User: The target is a tRNA-binding protein from Bacteroidota: MILDNLFKSFRDLDIRVGTVIDAEFLKKAIKPSYKLKIDFGIIGVLKSSAQITKLYDAEKLVGTQVIAVVNFPKKQVANVMSECLVLGIVNDDEVILLRPDFEVKNGLKIS
The starting minibinder is: SELEKKARELAPKFMEYAGAFEENIRKVWGLDAENEEDRAFMEELGQVLGLFMTSLDLKSMGYNEDEVDEVAKLILRITH

Model: All structures and binding effects here are computational predictions, with no experimental measurements behind them.

User: Binder K27, in helix 1, lies against target V90. What does K27I do?

Model: Predicted affinity is higher, and this variant becomes the template. I27 keeps the V90 contact and adds a backbone hydrogen bond to target Q51. A branched hydrophobic side chain probably suits the valine better than lysine and may help seat the backbone.

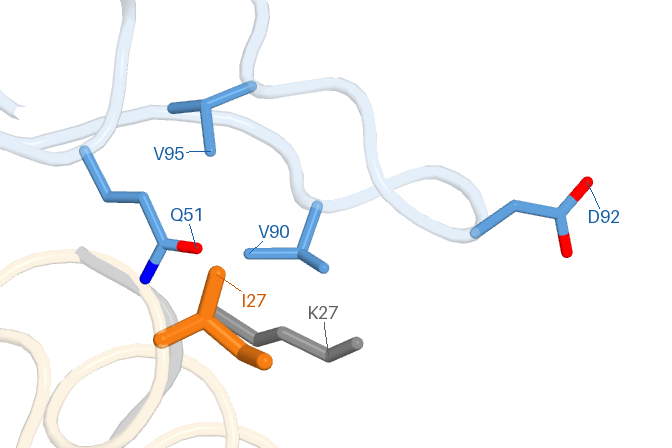
K27I near target Q51, V90, D92 and V95, with the old side chain gray, the new one orange and target residues blue. Here and below, any dashes link polar atoms that lie close in one sampled model; the description keeps to bonds found in a majority of the models.

User: D38, in binder helix 2, forms a salt bridge with target K75. What about D38H?

Model: The calculation disfavors it, so D38 stays. Histidine only grazes K75, and the loss of the charge pair is the likely cost.

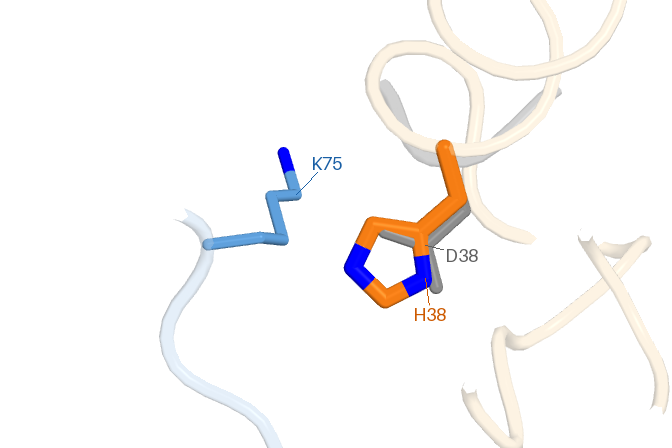
D38H beside target K75.

User: L45, also in helix 2, rests on target F72. How does L45Q fare?

Model: It ranks level with the template, which is kept. Glutamine still meets F72, although binder F41 loses contact with target K75. The position appears to tolerate a polar side chain.

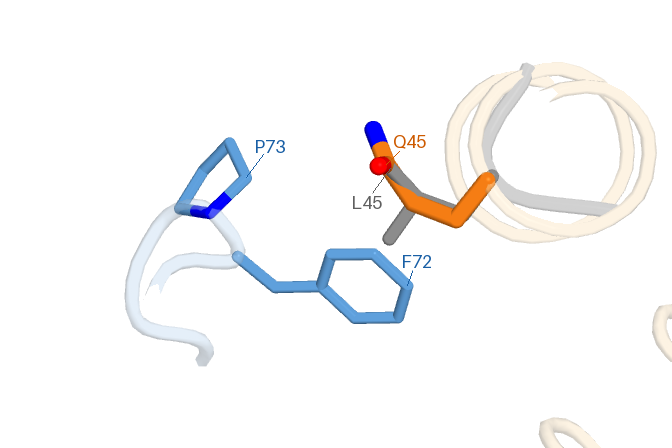
L45Q with target F72 and P73.

User: In binder helix 3, D69 touches target F7. What happens with D69N?

Model: The predicted effect is neutral, and D69 remains. Asparagine keeps the F7 contact, while binder L45 picks up target P73. The negative charge seems dispensable here.

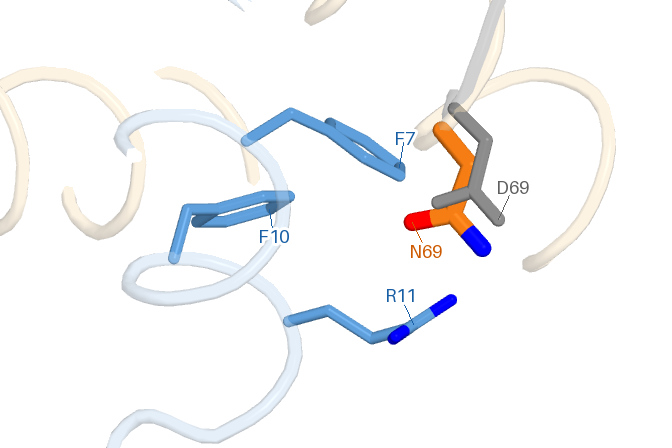
D69N near target F7, F10 and R11.

User: E65, in the same helix, has no lasting contact with the target. And E65I?

Model: Predicted affinity is essentially unchanged, so the template stands. Binder L45 again reaches target P73, but isoleucine itself finds no stable partner, which probably explains the indifference.

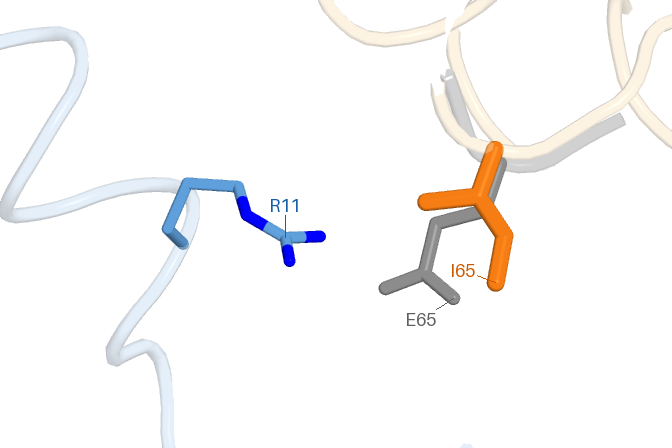
E65I with target R11.

User: Binder F52, in helix 2, sits against target L13 and I15. What comes of F52V?

Model: It ranks much lower and is dropped. Valine touches target F10 and L13 but no longer I15, and binder W29 loses a hydrogen bond to target S82. The small side chain probably leaves unfilled a hydrophobic space that the ring occupies.

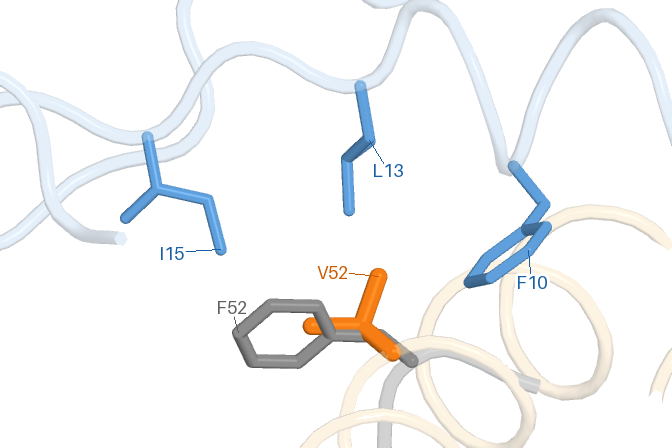
F52V among target F10, L13 and I15.

User: Back at D69, next to target F7, what does D69F do?

Model: The calculation has no clear preference, and the template keeps aspartate. The ring spreads across target F7, F10 and R11, so a wider contact here does not by itself raise predicted affinity.

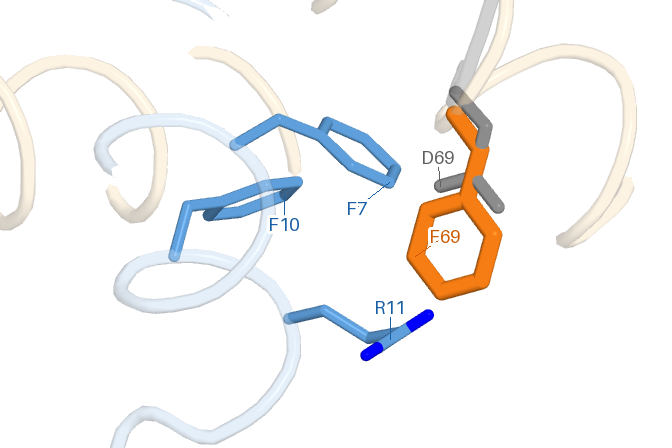
D69F with target F7, F10 and R11.

User: L49, in binder helix 2, contacts target L13 and F72. How about L49F?

Model: The predicted effect is strongly negative, so leucine stays. Phenylalanine keeps F72 and reaches target I15, V69 and L87, but gives up L13. The rigid ring may be too bulky to settle where leucine fits, despite its new neighbors.

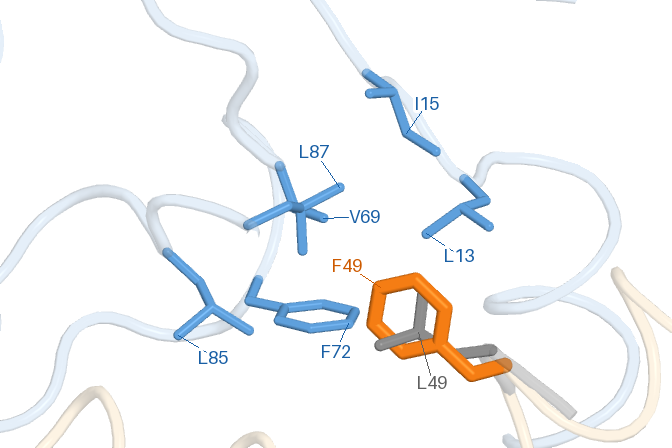
L49F amid target L13, I15, V69, F72, L85 and L87.

User: Binder K73, in helix 3, leans on target F7. What is the result of K73L?

Model: Its rank is comparable, leaving the template as it is. Leucine also touches F7, presumably supplying what the hydrocarbon part of lysine already provides.

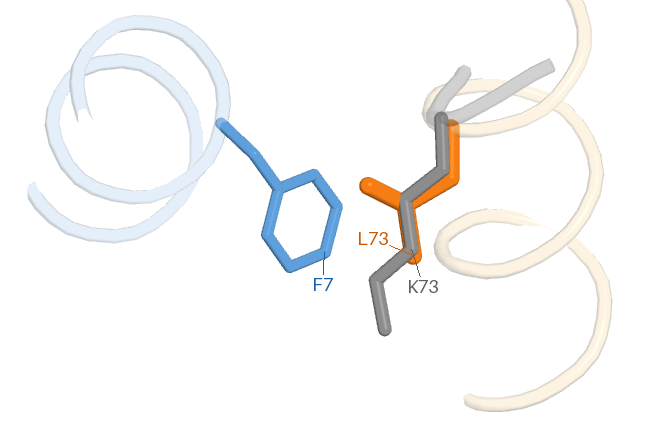
K73L beside target F7.

User: Q47, in binder helix 2, meets target L6. What about Q47E?

Model: Predicted affinity holds steady, and the mutation is not adopted. The similarly shaped glutamate keeps the L6 contact, while binder E44 loses its own. The added charge seems to matter little.

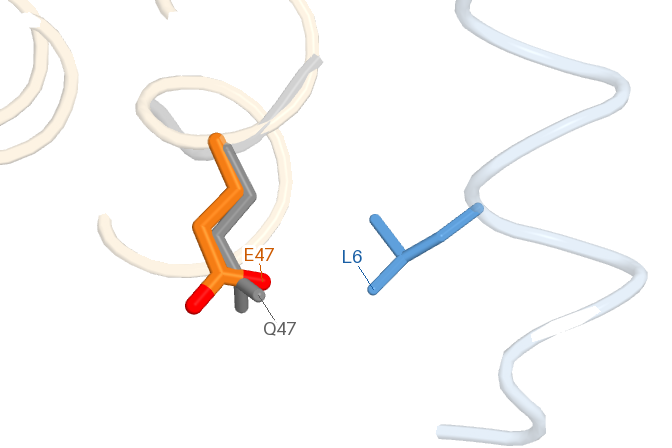
Q47E next to target L6.

User: N24, in binder helix 1, touches target V90. How does N24L do?

Model: This variant is favored by the calculation and becomes the template, carrying K27I with it. L24 contacts target L87 and G88 as well as V90. Leucine is close to asparagine in size, but probably covers this nonpolar patch better without burying a polar amide.

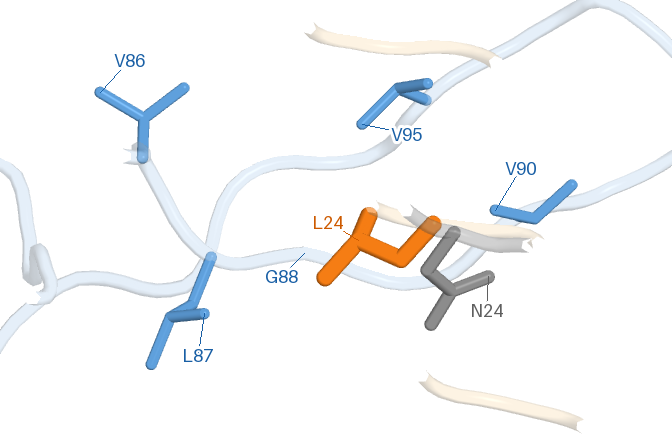
N24L near target V86, L87, G88, V90 and V95.

User: In this template, L45 lies against target F72 and P73. What does L45N change?

Model: The predicted effect is negligible, so L45 is retained. Asparagine keeps only F72. Binder F41 gains contact with that same ring, and binder I25 loses target L85. As with glutamine, polarity appears acceptable here.

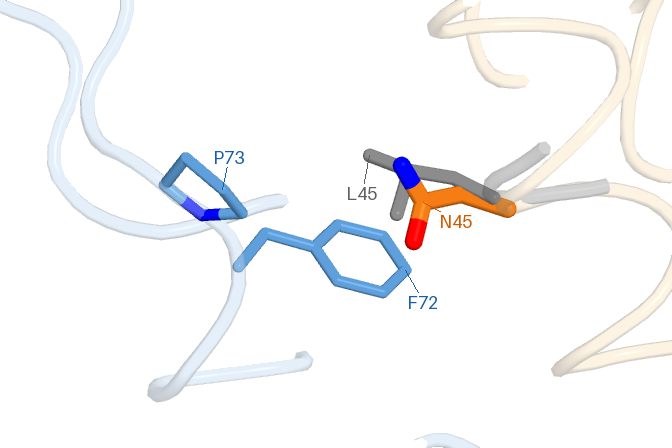
L45N with target F72 and P73.

User: What about E65Q, where the glutamate has no persistent target partner?

Model: It ranks alongside the template and is set aside. Glutamine also makes no lasting contact. Binder W29 gains a hydrogen bond to target S48, a distant change that the local contacts do not explain.

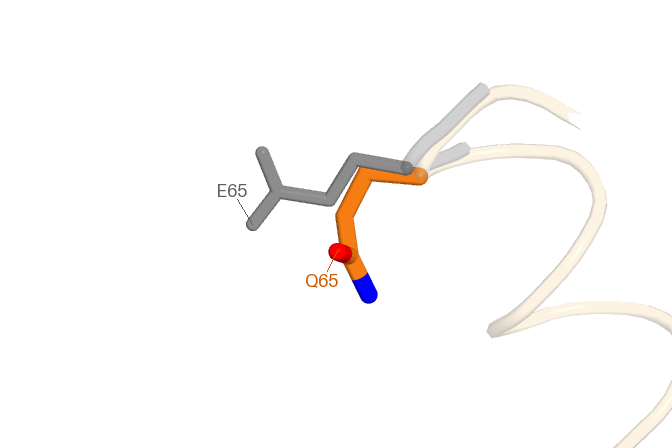
E65Q, with no target residue close enough to draw.

User: Returning to K73 and its contact with target F7, how does K73Y fare?

Model: Predicted affinity is about equal, and lysine stays. Tyrosine touches target L3 and F7 and hydrogen-bonds to target D4. However, binder A72 loses F7, and binder R26 comes near the like-charged target K31. These gains and losses may cancel.

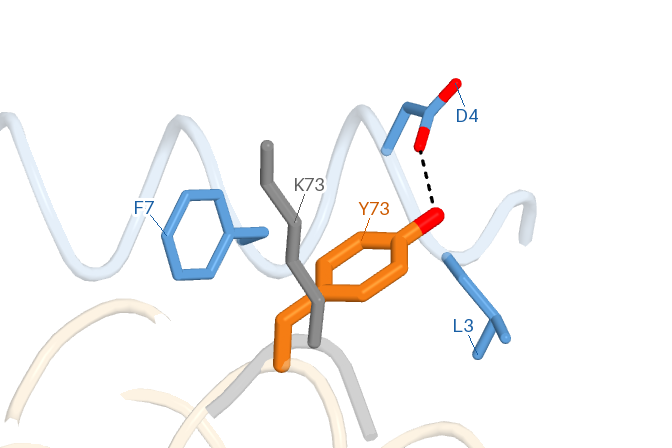
K73Y near target L3, D4 and F7.

User: Binder E44, in helix 2, rests against target L6. And E44D?

Model: The calculation neither favors nor disfavors it, so the template is unchanged. Aspartate preserves both the charge and the L6 contact, suggesting that the extra length is unnecessary.

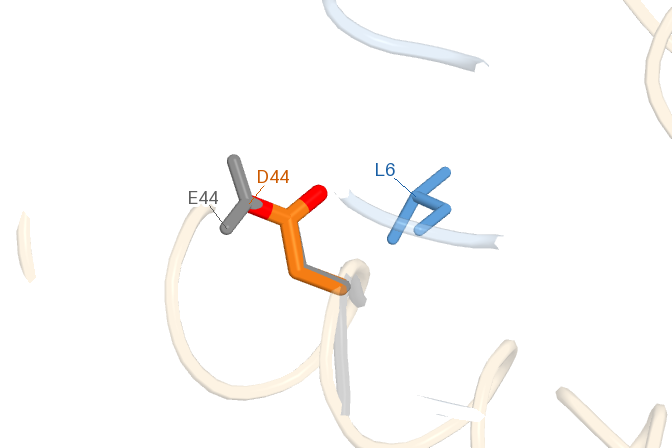
E44D beside target L6.

User: V48, a turn further along, contacts target S9 and L13. What happens with V48I?

Model: The ranking hardly moves, and valine remains. Isoleucine keeps both contacts and adds target L6 and F72, while binder R26 again approaches target K31. There seems to be room for the extra methyl group, but no net reward.

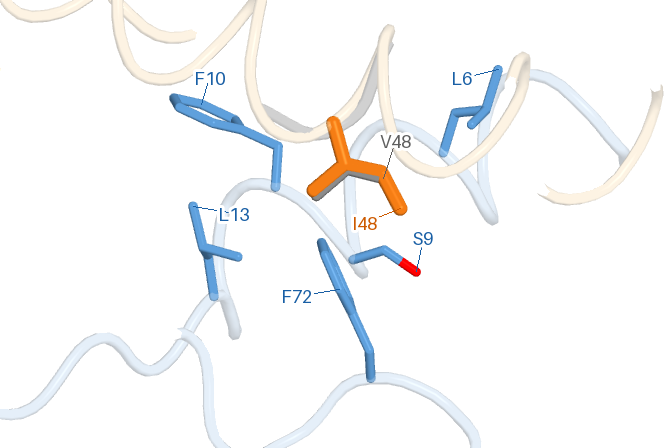
V48I among target L6, S9, F10, L13 and F72.

User: Q47 now only brushes target L6. What does Q47M do?

Model: The predicted effect is neutral, so Q47 is kept. Methionine makes fuller contact with L6, and binder R26 once more lies near target K31. Together with the glutamate variant, this suggests a permissive position.

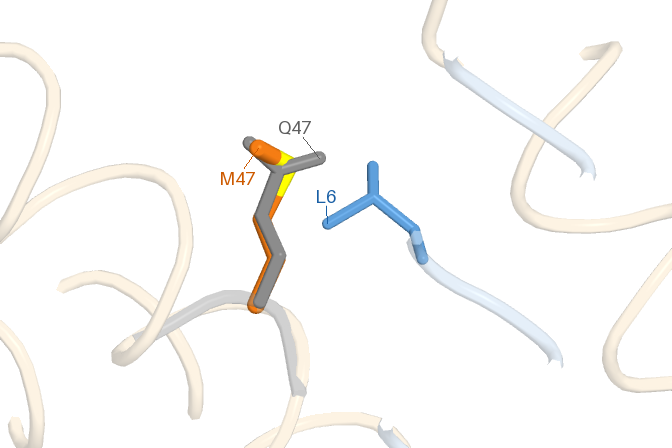
Q47M next to target L6.

User: Binder F41, in helix 2, lies against target P73 and K75. How about F41Y?

Model: Predicted affinity is no different to speak of, and the template stands. Tyrosine keeps both contacts and hydrogen-bonds to the P73 backbone, while binder W29 bonds to target S48. The hydroxyl may simply exchange a bond to water for one to the target.

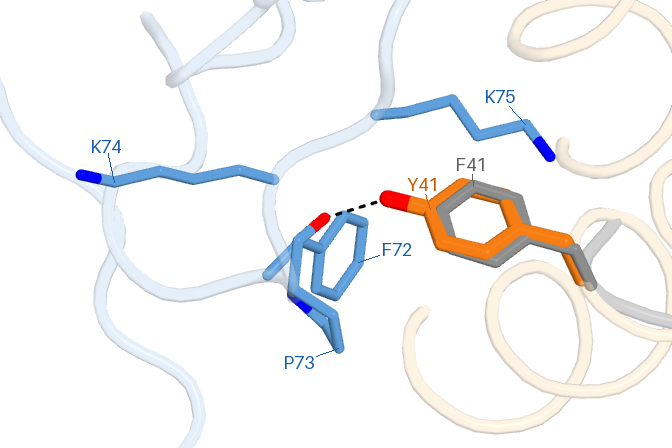
F41Y near target F72, P73, K74 and K75.

User: E44 touches target L6. What comes of E44V?

Model: It ranks on a par with the template and is not carried forward. Valine has no lasting target contact, so the L6 contact from this position appears expendable.

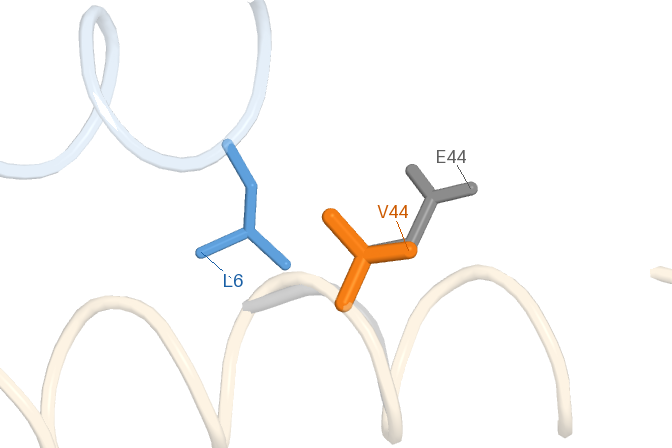
E44V with target L6.

User: Which design is best overall, and what does this target want from a binder?

Model: The best design combines K27I and N24L and ranks far higher than the start, with a confidently predicted interface. Its sequence is: SELEKKARELAPKFMEYAGAFEELIRIVWGLDAENEEDRAFMEELGQVLGLFMTSLDLKSMGYNEDEVDEVAKLILRITH

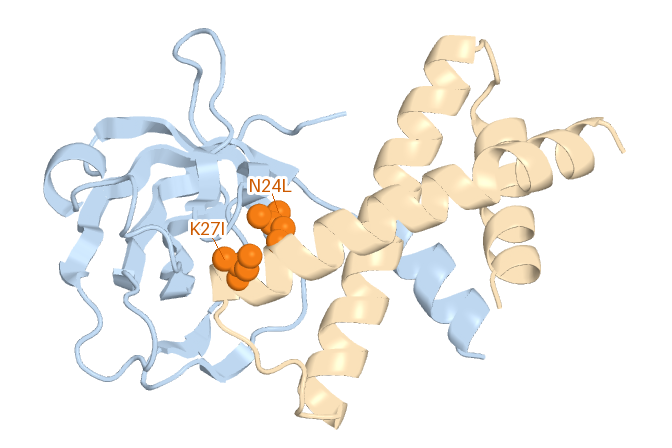
The whole final complex, with the target pale blue, the binder pale orange and the side chains that differ from the start as orange spheres.

The predictions favor aliphatic side chains at binder positions 24 and 27, covering the target strand around V90. In helix 2, they favor a large ring at 52 against target L13 and I15, leucine at 49 against target L13 and F72, and aspartate at 38 to pair with target K75.

Other modelled contacts are not tested by mutation. Binder V28 and W29 lie on target L85 and hydrogen-bond to the backbone of target Q51 and C84, respectively, while binder L51, A72 and L76 cover the target helix bearing F7 and F10.

Binder positions 41, 44, 45, 47, 48, 65, 69 and 73 accept the substitutions tried without a predicted gain, even when contacts are added. What the calculation argues against is giving up the salt bridge at 38 and, above all, shrinking F52 or enlarging L49.